Side-chain changes in a nanobody designed against 6-pyruvoyl tetrahydrobiopterin synthase

The target is 6-pyruvoyl tetrahydrobiopterin synthase: MAGFPAERIGYLTREQSFSACHRLHSVHLSDEENKQVYGKCNNPNGHGHNYKVEVTVRGKIDPITGMVMNLTELKRCIEEVIIIPLDHKNLDKDVPYFADVISTTENLAVYIWDNMVKMLPANKLYEIRIHETDKNIVMYRGE

The starting nanobody, numbered sequentially along the chain, is: DVQLQASGGGSVQAGGSLRLSCVASQNISGAIFVGWYRQVPGSQRERVALIQNGKTHYAGSVEGRFTISRDNAKNSIYLQMNNLKPEDSAVYYCRARFDRHYWGQGTQVTVSS

Predicted starting complex, target first:
């Protein structure tokens, strides 16, 4: 009888950049295998990227506030989870997670997802998208 | 090439303490990080404690009970384990990272109820 307003779902993306260096090296491979698999990225001196990270949250557009999520809070979470721990760091040498996990862009996306999902409201985090270069992009949705 | 020798494991009742030691064959002051790991049969090896850039990091399950330390003069890495629980039972491995990763042989810790 009485109609209910249609629920509206929105996606909110916040983008931040940071710079970090790393080396691609697997403890599960021999030195020769590492050179074959990673090529130039296995150089013992490492190499760096200017990463661009897009954090997307999904949810109802709150009918009272008009927001999917408070942007100030999303910015704070990104600063605490991504910028402060990773910017101007050697991922392998400065970040405890990457002491044991190879610092591929895929695993960086997993790291960021796992830490962002703990900071954000339940069921809000939709996607972590990382541009390693202008052409090399990794997306992760927690699966 | 670095050799690591872990020792100090044994059997202890719940609530007890053990101290693990890991002696390196050469200077560890230049290691990027040092750590202790543990493994229960059928599971992946998990990190228990790490010293990285002069800071210590612990697995949540042992924080407040375990303390990692190092003595560069003795080329040694230690893990003080207090208030031990049956779920701490595992083979413990020390690790040091330079350009390569070096692992000690395991030392068994068994905690009985």
């Amino acid at each position: 009888m009485a109609g209910f307003p249609a629920e509206r779902i929105g996606y909110l993306t916040r983008e931040q950049s940071f710079s970090a260096c790393h080396r691609l090296h697997s403890v599960h491979l021999s030195d020769e295998e590492n050179k074959q698999v990673y090529g130039k990225c296995n150089n013992p001196n490492g190499h760096g990227h200017n990463y661009k990270v897009e954090v997307t949250v999904r949810g109802k557009i709150d009918p009272i506030t008009g927001m999917v999520m408070n942007l100030t809070e999303l910015k704070r979470c990104i600063e605490e989870v991504i910028i402060i721990p990773l910017d101007h760091k050697n991922l392998d040498k400065d970040v405890p997670y990457f002491a044991d996990v190879i610092s591929t862009t895929e695993n960086l996306a997993v790291y960021i997802w796992d830490n962002m999902v703990k900071m954000l409201p339940a069921n809000k985090l939709y996607e972590i998208r990382i541009h390693e270069t202008d052409k090399n992009i990794v997306m992760y949705r927690g699966e | 090439d670095v050799q690591l020798q872990a020792s100090g494991g044994g059997s202890v009742q719940a609530g007890g303490s053990l101290r693990l030691s890991c002696v390196a064959s050469q200077n560890i002051s230049g290691a990027i990080f040092v750590g202790w790991y543990r493994q229960v049969p059928g599971s992946q090896r998990e990190r228990v404690a790490l010293i990285q850039n002069g800071k210590t990091h612990y697995a949540g399950s042992v924080e407040g009970r375990f303390t990692i330390s190092r003595d560069n003069a003795k080329n040694s890495i230690y893990l003080q384990m207090n208030n031990l629980k049956p779920e701490d039972s595992a083979v413990y491995y020390c690790r040091a990272r330079f350009d390569r990763h070096y692992w000690g042989q395991g030392t068994q810790v068994t905690v009985s109820s």

All complexes are computed models, and every binding outcome is a prediction drawn from them.

The first variant changes binder phenylalanine 33 to glutamine in CDR1, where the ring rests against target Ala99. The result is a predicted loss. Gln33 still touches Ala99 and adds a hydrogen bond to the backbone of target Asp92, so the contacts do not explain the decline.

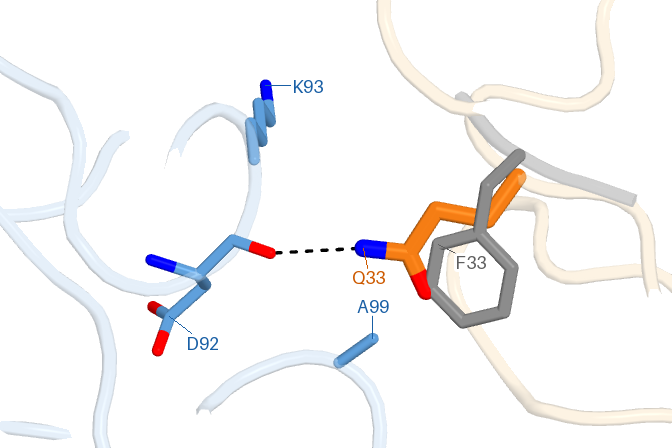
Phenylalanine 33 to glutamine near target Asp92, Lys93 and Ala99, with the old side chain gray, the new one orange and target residues blue. Each close-up shows one of several predicted models, with close polar atoms joined by dashes; the text counts only contacts that most of the models share.

Changing the same phenylalanine 33 to asparagine gives a predicted gain and becomes the working design. Asn33 only grazes target Ala99, but binder Leu50 and Arg97 now reach that residue, and the binder's Asp99 backbone bonds to target His25. The shorter side chain may let its neighbors settle closer.

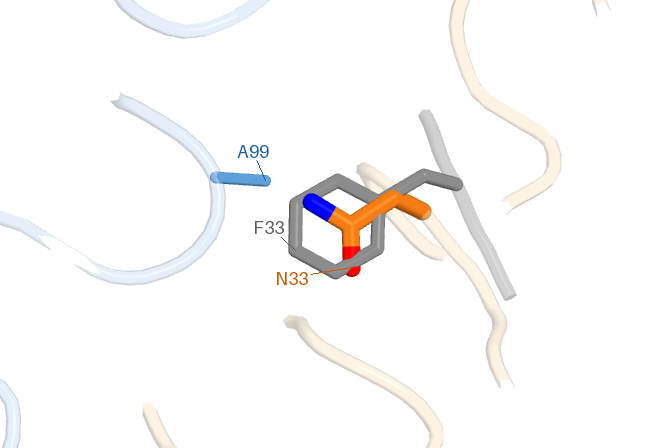
Phenylalanine 33 to asparagine beside target Ala99.

In CDR3, changing binder arginine 95 to methionine replaces a salt-bridge partner of target Asp100. A predicted loss follows. Met95 makes no lasting target contact, probably because a neutral side chain cannot pair with the carboxylate.

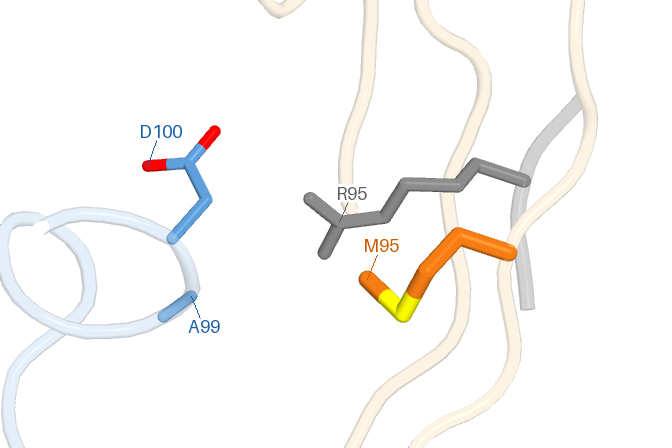
Arginine 95 to methionine near target Ala99 and Asp100.

Binder Leu50 in CDR2 lies against Pro96 and Ala99, in a helical stretch of the target. Changing leucine 50 to threonine produces a large predicted loss, with no reliable binding pose. A shorter, more polar side chain likely covers this nonpolar patch poorly.

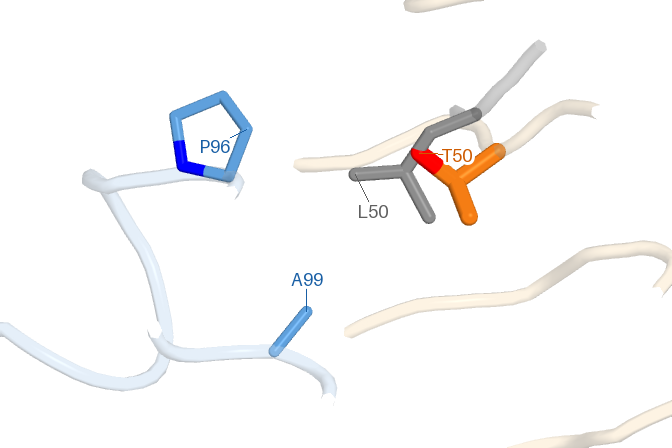
Leucine 50 to threonine near target Pro96 and Ala99.

The next variant changes binder glutamine 52 to proline, at a CDR2 position that touches target Lys93 and hydrogen-bonds to its backbone. The predicted loss is large, and the binder cannot be placed with confidence. Proline lacks the hydrogen-bonding amide and may also distort the loop.

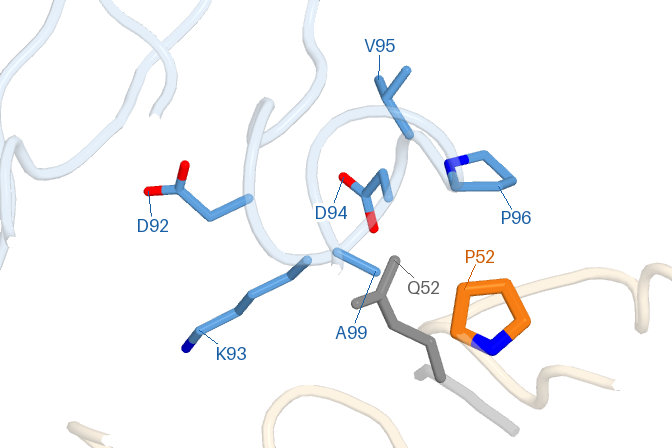
Glutamine 52 to proline near target Asp92 through Pro96 and Ala99.

Changing binder leucine 50 to isoleucine puts an isomer at the contact with target Pro96 and Ala99. This brings a large predicted loss and no dependable pose. Isoleucine and threonine both branch next to the backbone, which suggests that the patch needs leucine's shape as well as its nonpolar character.

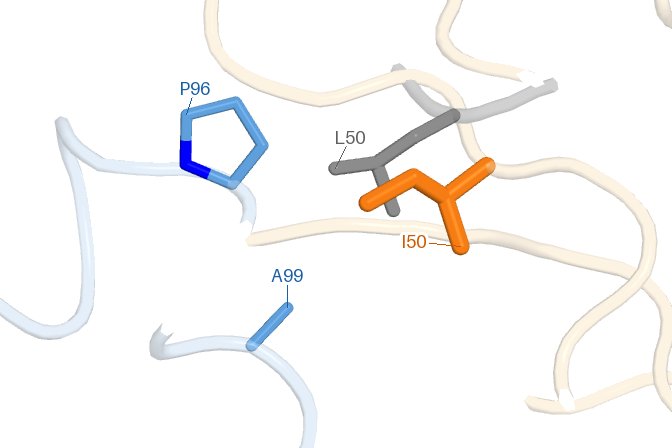
Leucine 50 to isoleucine near target Pro96 and Ala99.

Binder His101 in CDR3 touches Val27 on a target loop. With histidine 101 to isoleucine, predicted binding is essentially unchanged, and the working design stays as it is. Ile101 also meets Val27, so this contact appears to accept either side chain.

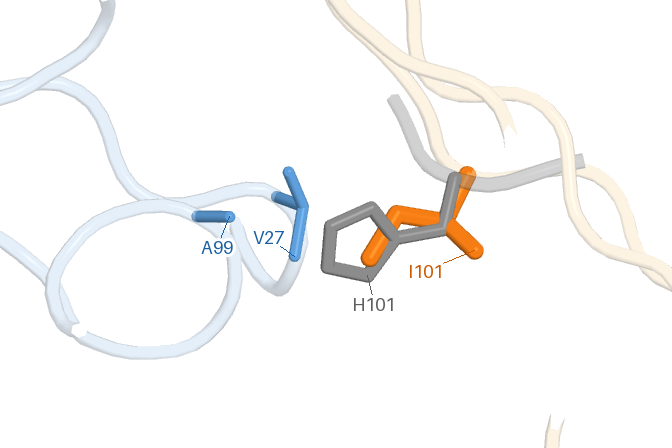
Histidine 101 to isoleucine near target Val27 and Ala99.

One variant combines binder asparagine 33 to valine, asparagine 53 to serine, arginine 97 to leucine and aspartate 99 to tryptophan. Asn33 grazes target Ala99, and Asn53 in CDR2 bonds to target Asp94. In CDR3, Arg97 contacts target Val27 and the Ala99 backbone, while Asp99 pairs with target Arg23, contacts His25 and sits near the like-charged Asp31. The combination is a large predicted loss with no credible pose. Removing several polar interactions at once is a plausible cause, but no single change can be blamed.

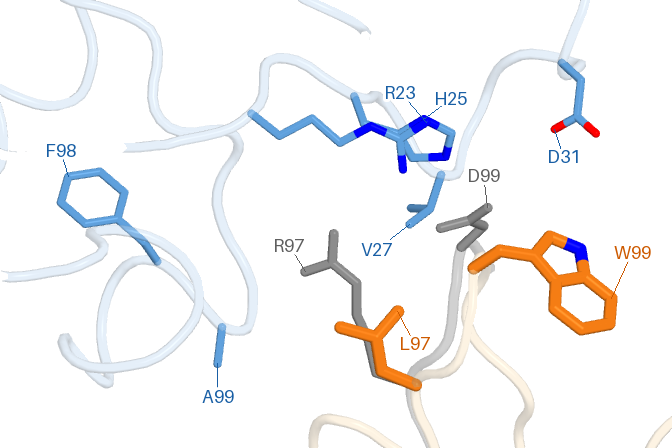
Aspartate 99 to tryptophan and arginine 97 to leucine, laid onto the earlier pose near target Arg23, His25, Val27, Asp31, Phe98 and Ala99.

In CDR1, binder Ile32 brushes target Lys93. Changing isoleucine 32 to threonine yields a predicted gain and is carried forward. Thr32 touches Lys93 just as lightly, but binder Gln52 trades its bond to the Lys93 backbone for bonds to the backbones of target Asp92 and Val95, and now lies against Asp94. The benefit may therefore be indirect.

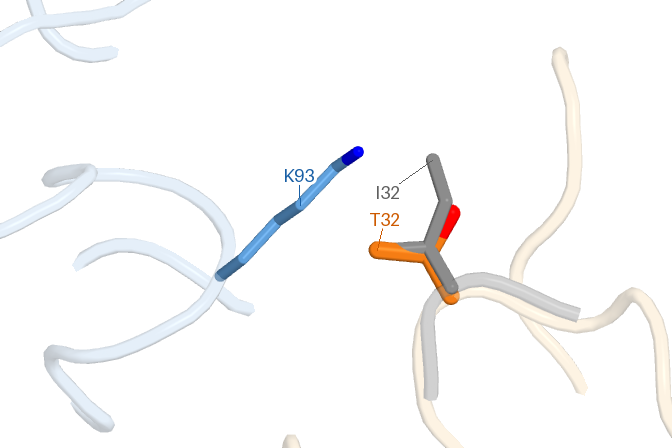
Isoleucine 32 to threonine beside target Lys93.

Binder Arg100 in CDR3 makes only glancing contact with target Val27. Changing arginine 100 to asparagine causes a large predicted loss. Asn100 hydrogen-bonds to target His25, but binder Gln52 and Arg97 lose their bonds to the target backbone at Val95 and Ala99, and framework Arg47 no longer packs against target Pro96. These losses may outweigh the new bond.

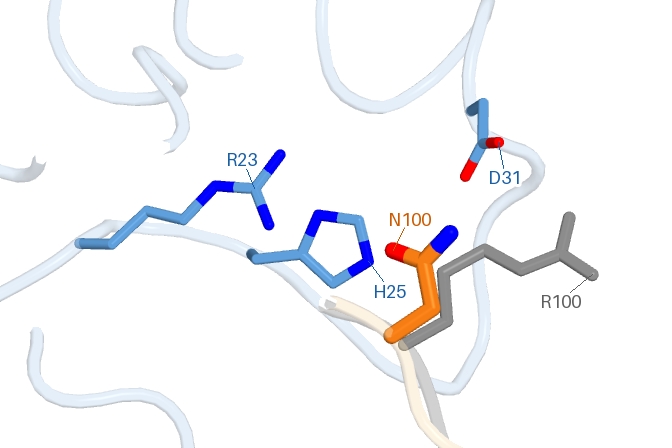
Arginine 100 to asparagine near target Arg23, His25 and Asp31, with the old binder laid onto the new pose.

The next change, binder histidine 57 to tyrosine, enlarges a CDR2 ring that sits on target Pro96. It gives a predicted loss. Tyr57 keeps the proline contact, but binder Gln52 returns to the target's Lys93 backbone and gives up Asp92, Asp94 and Val95, which may account for the decline in this setting.

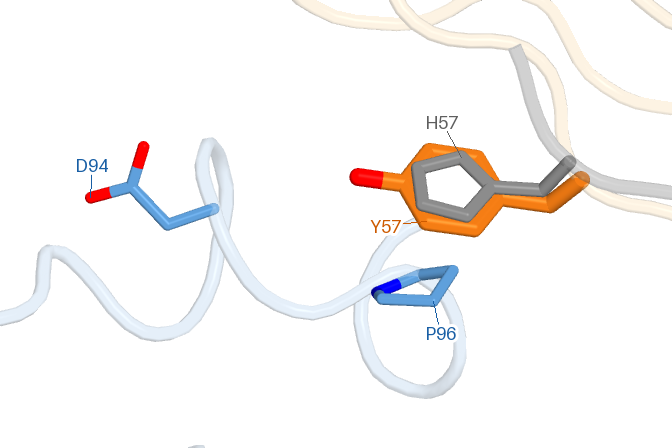
Histidine 57 to tyrosine near target Asp94 and Pro96.

Binder Arg97 touches target Val27 and bonds to the backbone of target Ala99. Changing arginine 97 to tryptophan results in a large predicted loss. Trp97 rests on Ala99 but makes neither original interaction, suggesting that a rigid ring cannot stand in for a long, flexible hydrogen-bond donor.

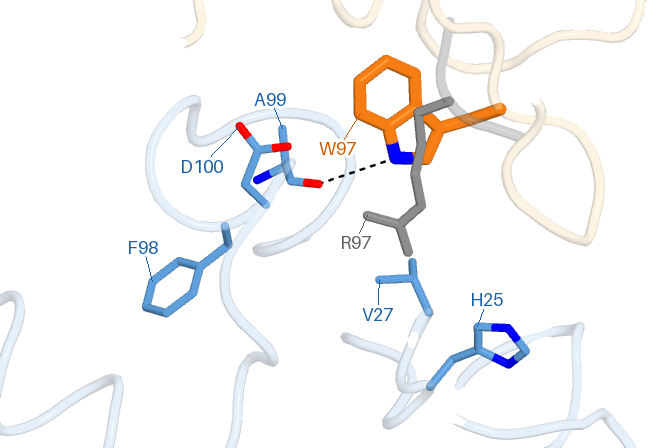
Arginine 97 to tryptophan near target His25, Val27, Phe98, Ala99 and Asp100.

Changing binder arginine 95 to glycine removes the side chain that pairs with target Asp100. The predicted loss is large. Gly95 has no stable target contact, although binder His101 now touches Asp100. Glycine probably fares worse than methionine because it gives up bulk and backbone rigidity along with the charge.

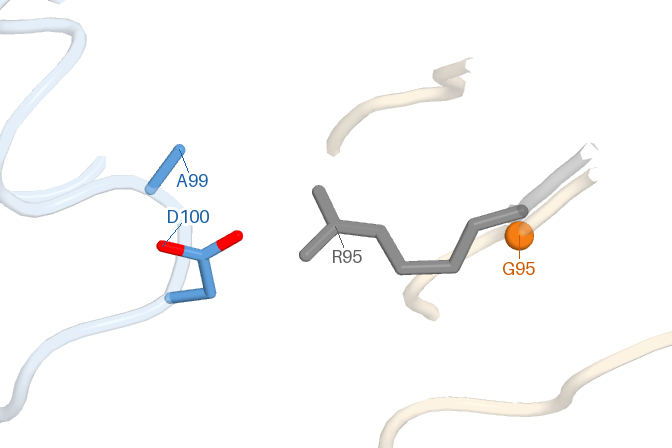
Arginine 95 to glycine near target Ala99 and Asp100.

Another variant combines binder asparagine 33 to aspartate, histidine 57 to tyrosine, arginine 100 to asparagine and histidine 101 to tyrosine. On the target, the first old residue grazes Ala99, the second sits on Pro96, and the others meet Val27, Arg100 only lightly. Together the changes give a predicted gain and form the new working design. Asp33 and Tyr57 keep the earlier contacts, Asn100 bonds to target His25, and Tyr101 retains target Val27 while bonding to the backbones of Ala99 and Asp100. Binder Arg97 moves its backbone partner from target Ala99 to Asp92. Tyr57 and Asn100 are each unfavorable alone, so their effects seem to depend on the accompanying changes.

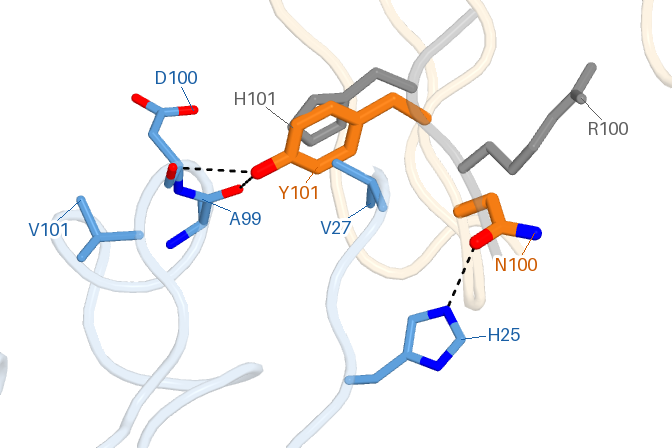
Histidine 101 to tyrosine and arginine 100 to asparagine near target His25, Val27, Ala99, Asp100 and Val101.

Binder Asn100 now hydrogen-bonds to target His25. Changing asparagine 100 to arginine restores the starting residue and gives a large predicted loss. Arg100 finds no consistent target contact, and the pose shifts. The exchange is costly in both directions, so the preferred residue apparently depends on its surroundings.

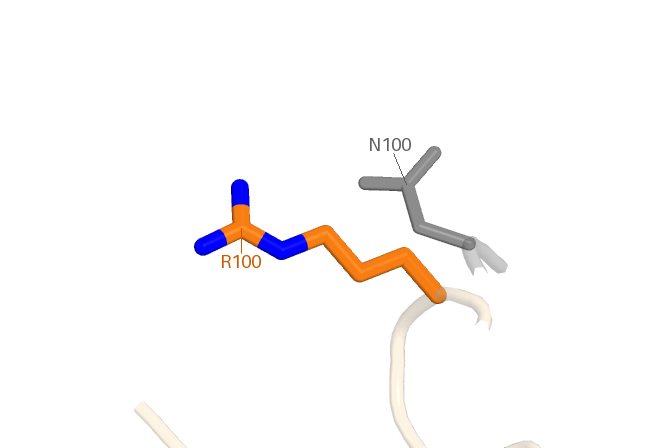
Asparagine 100 to arginine, with the old binder laid onto the new pose and no target residue close enough to draw.

The next variant combines binder threonine 32 to aspartate, aspartate 33 to glycine, asparagine 100 to aspartate and tyrosine 101 to alanine. The CDR1 pair touches target Lys93 and, faintly, Ala99, while the CDR3 pair engages target His25, Val27 and the backbones of Ala99 and Asp100. A large predicted loss results. Binder Asp32 keeps its contact and Gly33 has none that persists. Binder Asp100 still bonds to target His25 but lies near target Asp31, and Ala101 retains only target Val27. Charge repulsion and the missing tyrosine bonds may both contribute, though neither is isolated.

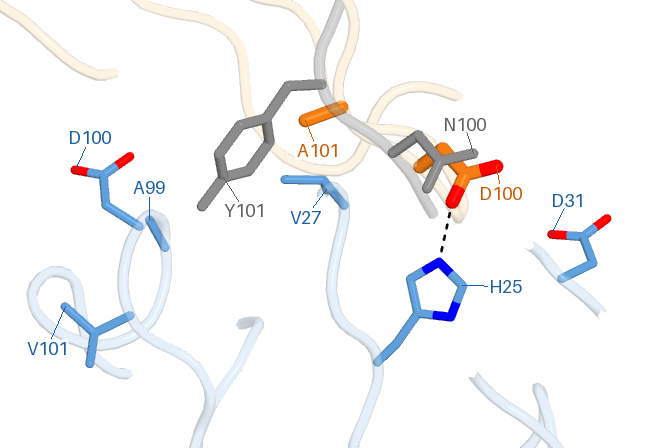
Tyrosine 101 to alanine and asparagine 100 to aspartate near target His25, Val27, Asp31, Ala99, Asp100 and Val101.

A further variant combines binder glutamine 52 to lysine, tyrosine 57 to valine, arginine 95 to tyrosine and arginine 97 to proline. The CDR2 pair covers target Lys93 through Pro96, Arg95 binds target Asp100 and the Ala99 backbone, and Arg97 contacts target Asp92 and Ala99. The outcome is a large predicted loss with no trustworthy pose. Too much of the central interface is probably altered at once, and the individual effects cannot be separated.

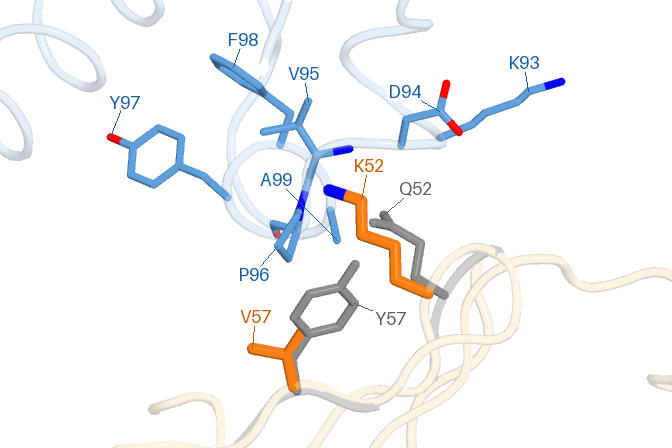
Glutamine 52 to lysine and tyrosine 57 to valine, laid onto the earlier pose near target Lys93 through Ala99.

The best design carries Thr32, Asp33, Tyr57, Asn100 and Tyr101, and shows a large predicted gain over the start, with a confidently modeled interface. Its sequence is: DVQLQASGGGSVQAGGSLRLSCVASQNISGATDVGWYRQVPGSQRERVALIQNGKTYYAGSVEGRFTISRDNAKNSIYLQMNNLKPEDSAVYYCRARFDNYYWGQGTQVTVSS

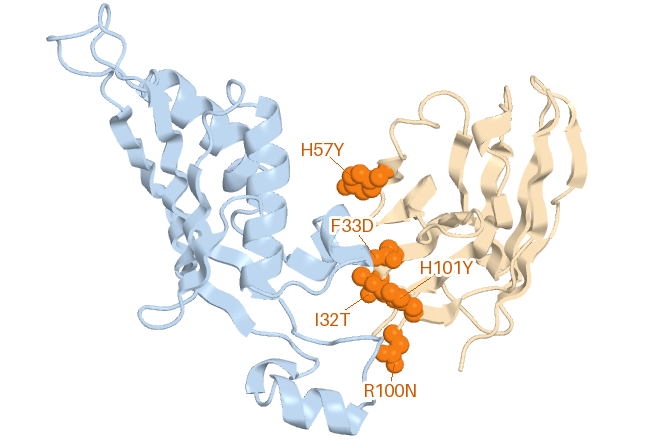
The whole final complex, with the target pale blue, the binder pale orange and side chains that differ from the start as orange spheres.

The predictions favor a binder that grips the target's mostly helical stretch from Asp92 to Asp100. Target Asp100 calls for positive, hydrogen-bonding partners, supplied by binder Arg95 and by framework Arg47 and Tyr37, though the framework pair is never varied. Target Pro96 and Ala99 favor leucine at binder position 50, with a ring at 57 also covering the proline. Binder Gln52, Asn53 and Arg97 provide hydrogen bonds to target Asp94 and the nearby backbone, and short polar residues suit binder positions 32 and 33. On the neighboring target loop, binder Asp99 pairs with Arg23, Asn100 bonds to His25 and Tyr101 covers Val27, the latter two being supported only as part of a combination.

The models disfavor threonine or isoleucine at binder position 50, proline at 52, removal of arginine at 95 and tryptophan at 97. An acid at binder position 100, close to target Asp31, may also be best avoided. A new hydrogen bond does not by itself secure a predicted gain, and changes at binder positions 57 and 100 need to be judged together with their neighbors.